Side-chain changes in a nanobody against a VRR-NUC domain protein

The surface this nanobody covers is made of helices, a short stretch of strand and neighbouring loops, and it mixes hydrophobic side chains with charged ones. It belongs to a VRR-NUC domain-containing protein from Mycobacteriales. All structures and binding outcomes here are computed predictions, and none comes from an experiment.

Target sequence: MSTRPTAPRESAVERHLVQRCAEIGVLCLKFTSPGHVGVPDRVLMGHDANGDSVTLFVEVKRPGEVPRPNQVATIQKMRDHGQHAVVADSKSQVDVLLDDYFTRPAVPITERDPHDAPLPGRAGHIVTSLY

Starting nanobody: EVQLVESGGGLVQPGGSLTLSCAASGSVSDILRMAWYRQAPGKKRELVAGIRPNGATTYMDSVKGRFTISRDNAKNSVYLQMNSLRAEDTAVYYCTALVLDRTTEKFNPYWGQGTLVTVSS

Backbone model:
Amino acid sequence: MSTRPTAPRESAVERHLVQRCAEIGVLCLKFTSPGHVGVPDRVLMGHDANGDSVTLFVEVKRPGEVPRPNQVATIQKMRDHGQHAVVADSKSQVDVLLDDYFTRPAVPITERDPHDAPLPGRAGHIVTSLY
Amino acid sequence: EVQLVESGGGLVQPGGSLTLSCAASGSVSDILRMAWYRQAPGKKRELVAGIRPNGATTYMDSVKGRFTISRDNAKNSVYLQMNSLRAEDTAVYYCTALVLDRTTEKFNPYWGQGTLVTVSS
Repeated sequence: MSTRPTAPRESAVERHLVQRCAEIGVLCLKFTSPGHVGVPDRVLMGHDANGDSVTLFVEVKRPGEVPRPNQVATIQKMRDHGQHAVVADSKSQVDVLLDDYFTRPAVPITERDPHDAPLPGRAGHIVTSLY
Repeated sequence: EVQLVESGGGLVQPGGSLTLSCAASGSVSDILRMAWYRQAPGKKRELVAGIRPNGATTYMDSVKGRFTISRDNAKNSVYLQMNSLRAEDTAVYYCTALVLDRTTEKFNPYWGQGTLVTVSS
């Protein structure tokens, strides 16, 4: 009888991406663009260390698999238009991307850096901080 | 194809400061970002700080407010200013670069040799 696979293997890297995004509070959605071939599989949304919004497009491949030429061309166009877009084919690449583009999980208020005790403004923590 | 040269490590007292430097050469136009990692004996290597060509930065929580990464794009160099150093900051610090493979849009990390930082009273 056949020993054919019962589940897609590229999903191991994609599952890791989805799990890590959930752990650090990064929104990880499927991305599609009807009528345009070669768009990346996932769009990630969150904030960087400066608090600025970050959008990152990731094409997820099975280990060692290369993207198709139309995927490469589309990712290059996206990057040429100022977007962050890359290919990842391993769990370690996923970890590097998330560490590079997005901020850490929220820290408890009691562990915030006291030197940055905010006094003014809405990010000024003073409005919501009980310090 | 990218070479990274680190400098600036050494021995410093707690509360002291050091500046690490890293210069990249070779195929530098394909660098997506540069970063500093560190590894203490018996511990896993961890990302300390990273910076992209557009200036966006990332820091690990334990160094926020104490360390500042900066870059000079004309020299393809990054710097790590380390202030208020603690014994727990003792490690080998590695400069890294993520370099894009334009054929596949995948990326590969490149690493320097490492520079030792020792914080000891």

Residues are numbered sequentially along each chain, not by an antibody scheme. Each mutant is compared with its parent, the best design so far, beginning with the starting nanobody.

In the binder's CDR3 loop, Leu100 rests against target Arg79, and Phe107 against target Val86, Gln93 and Leu97. Does L100I+F107W weaken binding? Yes, it is predicted to. The mutant has no reliably modelled pose, and neither mutation can be blamed separately.

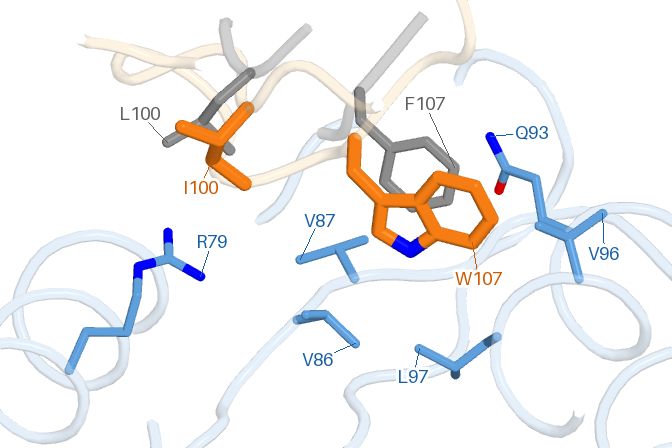
L100I+F107W near target Arg79, Val86 and Leu97, with old side chains gray, new ones orange and target residues blue. Each close-up shows one of several predicted models, with close polar atoms joined by dashes; the text counts only contacts that most of the models share.

CDR3 Lys106 lies against target Val87, forms a salt bridge with Asp89 and hydrogen-bonds to the Glu65 backbone. Does K106Q make a better binder? No, the prediction is a worse one. Its placement is uncertain, but a neutral glutamine could not keep the salt bridge.

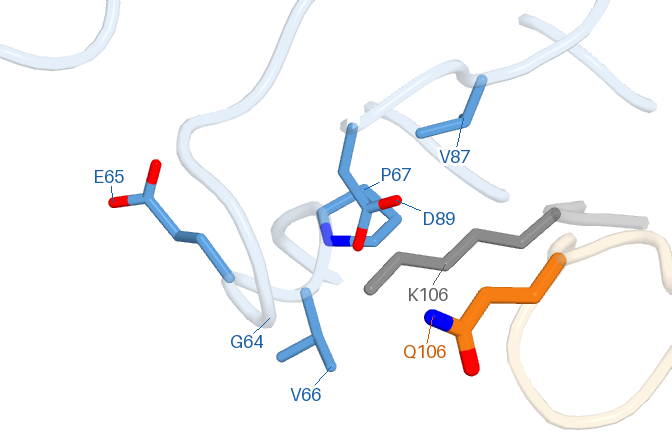
K106Q overlaid on the parent's pose, near target Glu65, Val87 and Asp89.

CDR3 Arg102 makes a backbone hydrogen bond to target Gln76 and sits near the target's similarly charged Arg79. Would R102W be preferred over the parent? No, the parent is expected to bind better. Removing the like charge is not enough, and no dependable pose shows why.

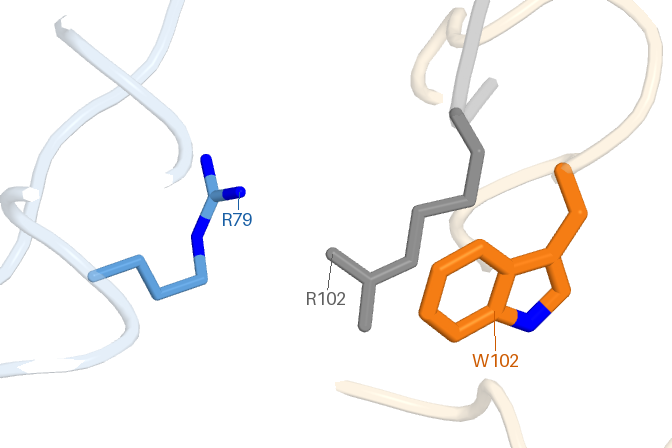
R102W overlaid on the parent's pose, near target Arg79.

Arg33, in CDR1, leans on target Asp100 and forms a salt bridge with it. Is binding weaker or stronger with R33S? Weaker, by prediction. The pose is unresolved, though serine is probably too short to replace that contact.

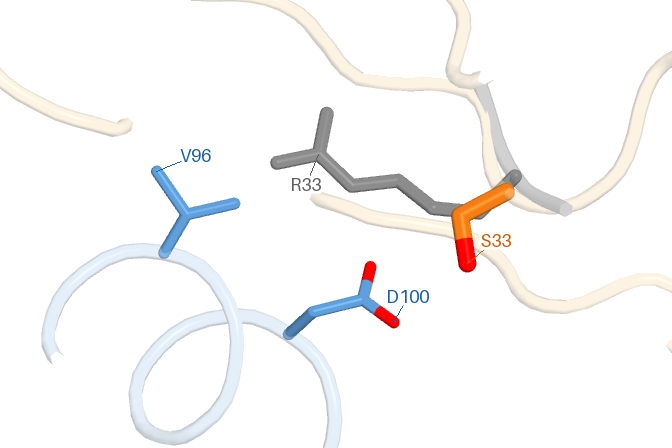
R33S overlaid on the parent's pose, near target Val96 and Asp100.

Binder Phe107 touches target Val86, Gln93 and Leu97. Might F107H weaken binding? No, it is computed to be about equivalent, and the parent stays. Histidine keeps the Val86 and Leu97 contacts, hydrogen-bonds to target Arg79 and pairs its backbone with that of target Val87. Packing lost by binder Arg52 and Leu100 may offset the gains.

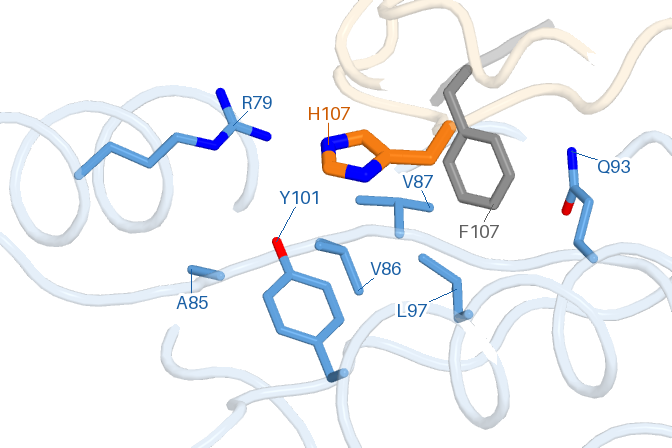
F107H among target Arg79, Val86, Val87, Gln93 and Leu97.

Arg52, in CDR2, holds target Asp100 by a salt bridge and a hydrogen bond to its backbone, and touches target Tyr101. Does R52V improve the binder? No, predicted binding is worse. No trustworthy pose emerges, and the likely cost is arginine's charge and reach.

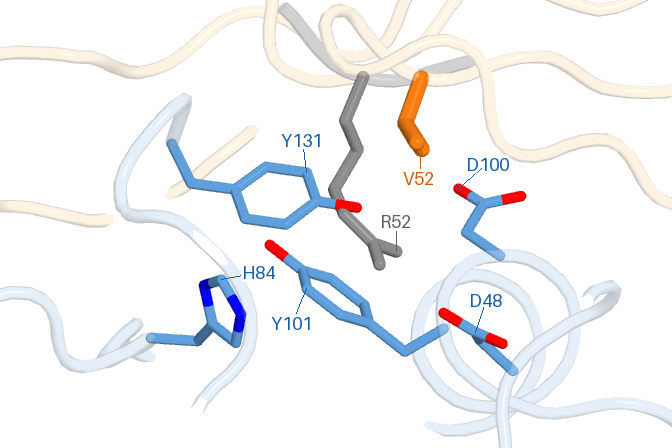
R52V near target Asp48, Asp100 and Tyr101.

Would R102E, reversing the charge of binder Arg102 beside target Arg79, be preferred over the parent? No, the parent is predicted to bind better. Opposite charges look attractive on paper, but the mutant cannot be placed with confidence, and the loss remains unexplained.

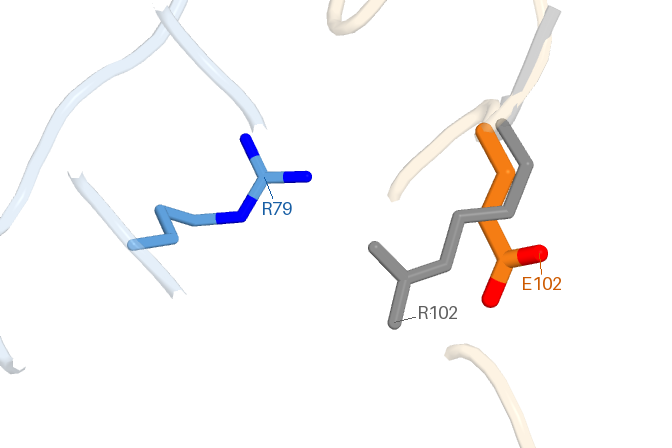
R102E near target Arg79.

CDR3 Glu105 touches target Val72, Ile75 and Gln76, hydrogen-bonds to Gln76 and forms a salt bridge with Arg79, while binder Phe107 covers target Val86 and Leu97. Is E105M+F107G weaker or stronger? Stronger in the prediction, and it becomes the parent. In a shifted pose, methionine gives up the polar side-chain contacts but keeps Ile75 and Gln76, and both new residues pair backbones with target Val87. Binder Tyr37 and Asn108 gain hydrogen bonds to target Asp99 and Gln93, respectively. The loop may fit the target's strand better, though neither mutation can take sole credit.

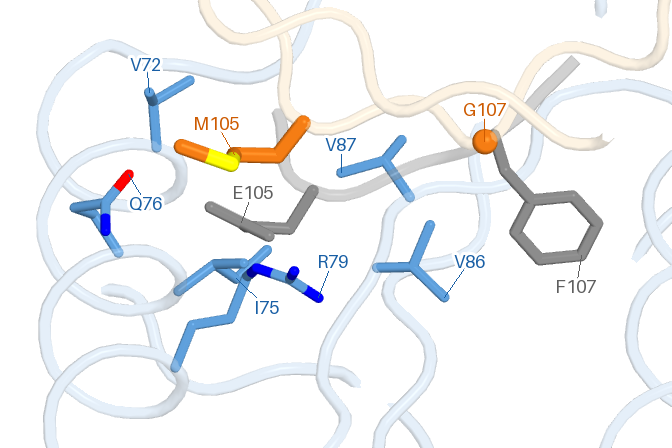
E105M+F107G near target Ile75, Gln76, Val86 and Val87, with the earlier binder overlaid on the new pose.

Binder Gly107 offers only backbone hydrogen bonds, to target Val87 and Gln93. Does G107A weaken binding? No, predicted binding is in fact stronger, and this mutant is the new parent. The pose shifts, both bonds persist, and the added methyl group meets target Val86. It probably fills a small space without crowding the backbone.

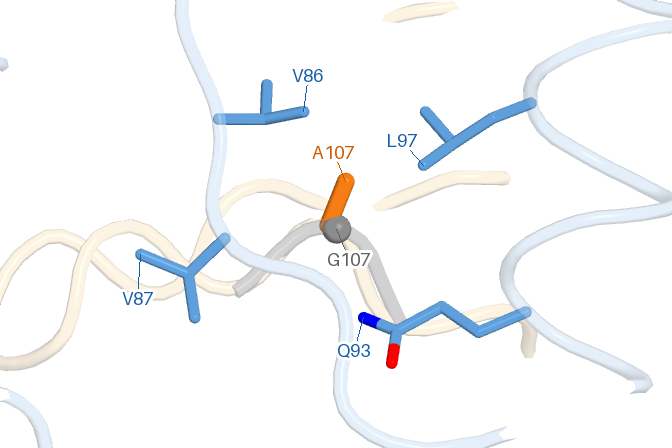
G107A among target Val86, Val87, Gln93 and Leu97.

Binder Lys106 still engages target Glu65, Val87 and Asp89. Does K106I make a better binder? No, the computed result is about the same, so lysine stays. Isoleucine retains only the Val87 contact, while binder Met105 reaches target Val72. Hydrophobic packing may compensate for the lost salt bridge in a way glutamine's does not, although those mutants have different parents.

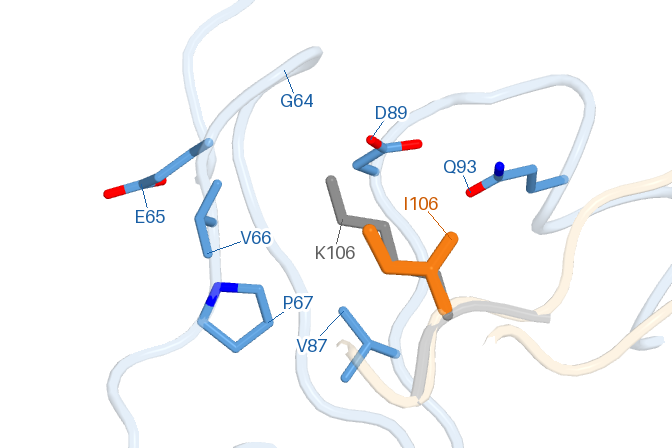
K106I near target Glu65, Val87 and Asp89.

Binder Ala107 sits against target Val86 and bonds through its backbone to Val87 and Gln93. Would A107W be favored over the parent? No, the parent is expected to bind far better. The mutant finds no convincing pose, plausibly because the indole is too bulky to let the loop lie along the strand.

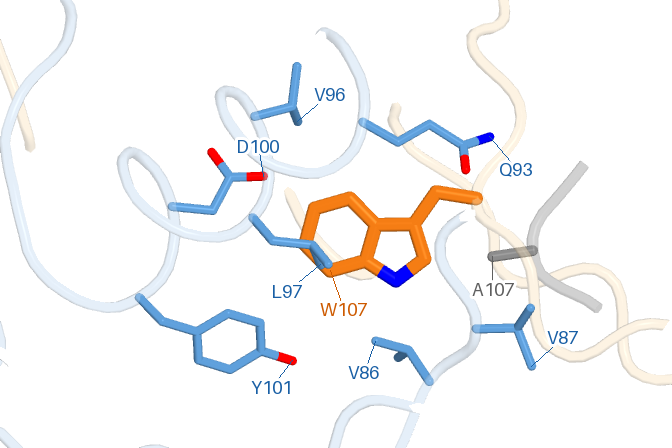
A107W among target Val86, Val87, Gln93 and Leu97.

Thr57, in CDR2, only grazes target Ala49. Is the binder weaker or stronger with T57L? Weaker, as modelled. Leucine just brushes target Ala49 and Thr128, and such marginal contacts do not explain the decline.

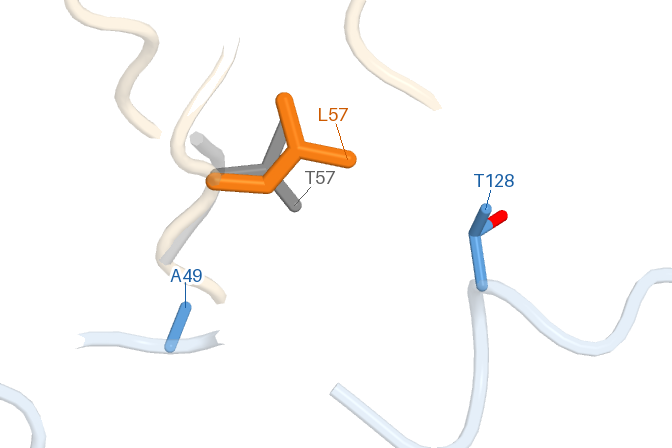
T57L near target Ala49 and Thr128, with the parent overlaid on the mutant's pose.

CDR3 Leu98 nestles against target Val96 and Asp100. Might L98R weaken binding? Yes, it is predicted to be far weaker, with no reliable pose. Despite the nearby aspartate, a long, charged side chain probably suits the hydrophobic Val96 surface poorly.

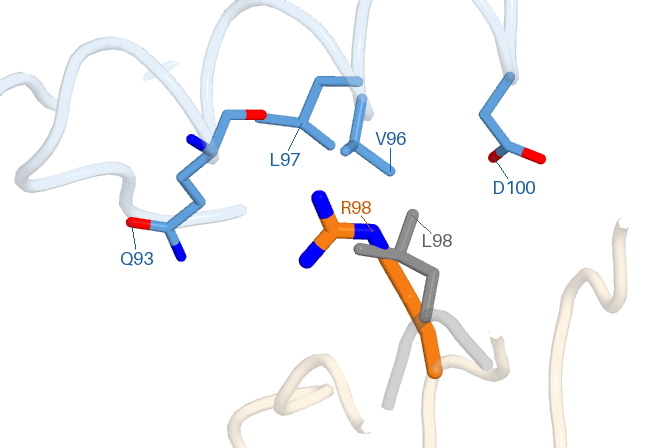
L98R overlaid on the parent's pose, near target Val96, Leu97 and Asp100.

CDR3 Thr103 hardly reaches target Val72. Does T103F improve the binder? No, predicted binding is much the same, and the parent is kept. Phenylalanine also only skims Val72, which suggests there is little here to grip. Binder Arg52 loses its salt bridge to target Asp100 without an evident net cost.

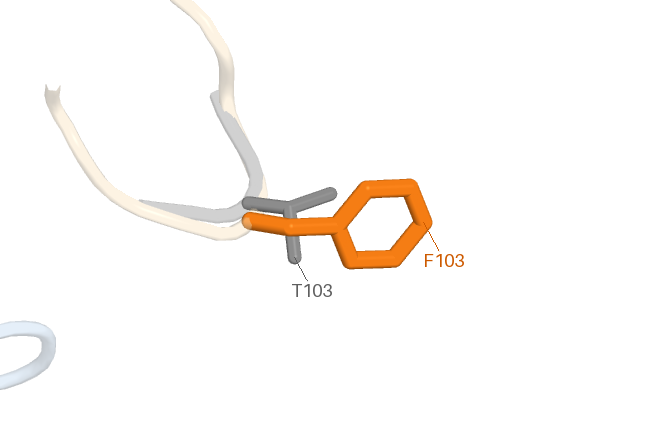
T103F, with no target residue close enough to be drawn.

Binder Lys106 contacts target Glu65, Val87 and Asp89, and binder Ala107 meets target Val86 and Val87. Would K106R+A107F be preferred? No, the parent binds far better in the prediction. Arginine keeps the Asp89 salt bridge but loses Glu65, and phenylalanine loses the backbone pairing with Val87. The pose shifts and binder Tyr37 and Leu47 leave target Asp99, so the harm may spread beyond the loop.

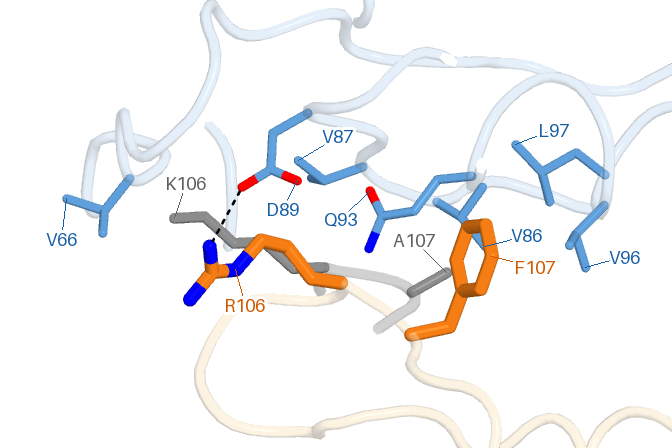
K106R+A107F among target Val86, Val87, Asp89 and Leu97.

Is binding weaker or stronger with A107F alone, replacing the binder's methyl group against target Val86? Weaker, by prediction. The ring adds packing against target Gln93, Val96 and Leu97, but the pose shifts, again losing the Val87 pairing at this position and the framework contacts with target Asp99. Bulk seems to cost more than it gains, and the double mutant's larger decline suggests that K106R adds harm in that setting.

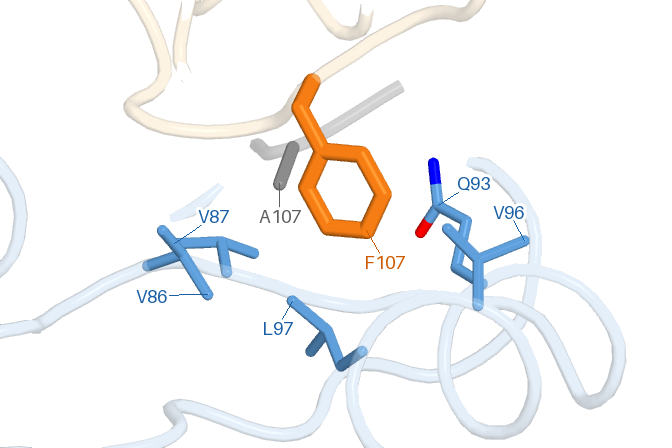
A107F among target Val86, Val87, Gln93, Val96 and Leu97.

Binder Arg33 still forms its salt bridge with target Asp100. Does R33W weaken binding? No, it is predicted to be far stronger, and the mutant becomes the parent. Tryptophan spreads across target Val96, Asp99 and Asp100. Taken with the serine result, this suggests that surface coverage matters more here than charge.

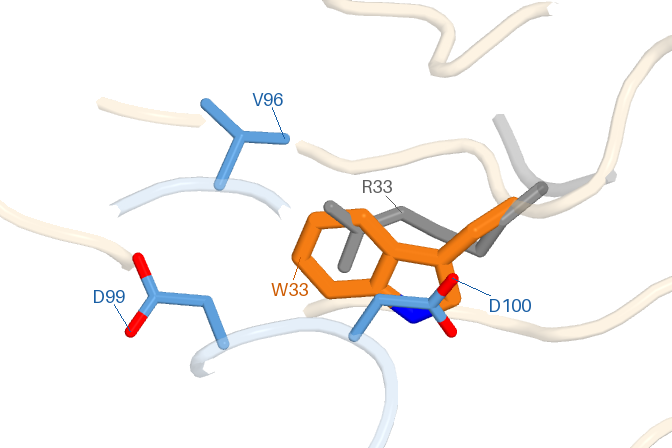
R33W near target Val96, Asp99 and Asp100.

Binder Leu100 rests against target Arg79. Does L100K make a better binder? No, the prediction is a far worse one. Lysine still touches Arg79 but brings a positive charge close to it, making repulsion the likely cause.

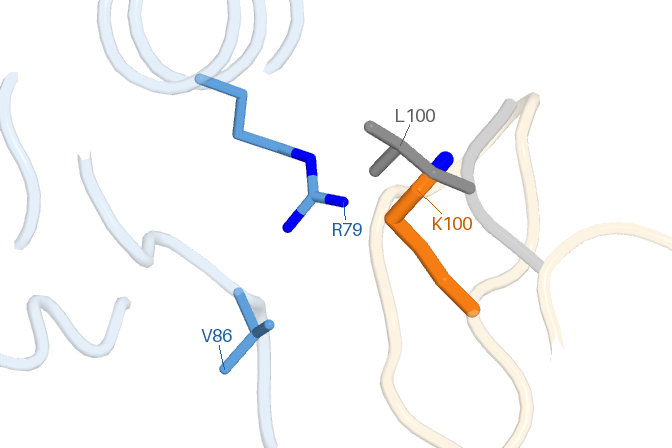
L100K near target Arg79 and Val86.

The best design overall carries R33W+E105M+F107A and is predicted to bind far better than the starting nanobody.

Its sequence: EVQLVESGGGLVQPGGSLTLSCAASGSVSDILWMAWYRQAPGKKRELVAGIRPNGATTYMDSVKGRFTISRDNAKNSVYLQMNSLRAEDTAVYYCTALVLDRTTMKANPYWGQGTLVTVSS

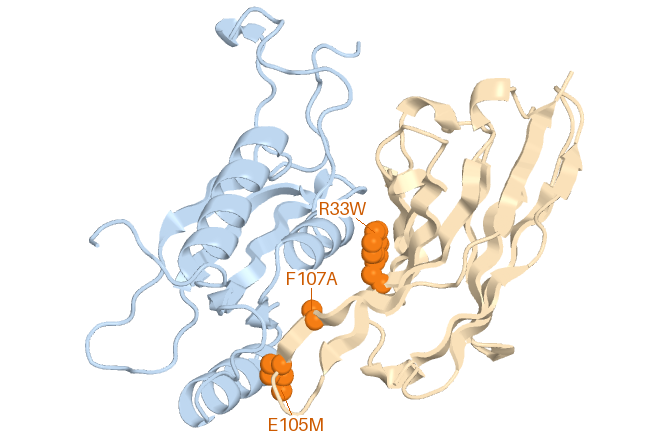
The final complex, with the target pale blue, the binder pale orange and the side chains changed by R33W+E105M+F107A as orange spheres.

The predictions favor a binder whose CDR3 lies along the target's strand, with positions 105 and 107 pairing backbones with target Val87. Alanine suits 107 better than glycine, phenylalanine or tryptophan. Methionine at 105 fits against target Ile75 and Gln76, though its own contribution is untested. Position 106 accepts lysine, which reaches target Asp89, or hydrophobic isoleucine.

Around target Val96, Asp99 and Asp100, the predictions favor a broad aromatic side chain at binder position 33, leucine at 98 and arginine at 52, with framework Tyr37 and Leu47 staying in contact. Binder Leu100 suits target Arg79, and binder Arg102 and Thr57 outperform their tested replacements for unclear reasons. The changes to avoid in the binder are positive charge at 98 or 100, short side chains at 33 or 52, glutamine at 106 and a large ring at 107.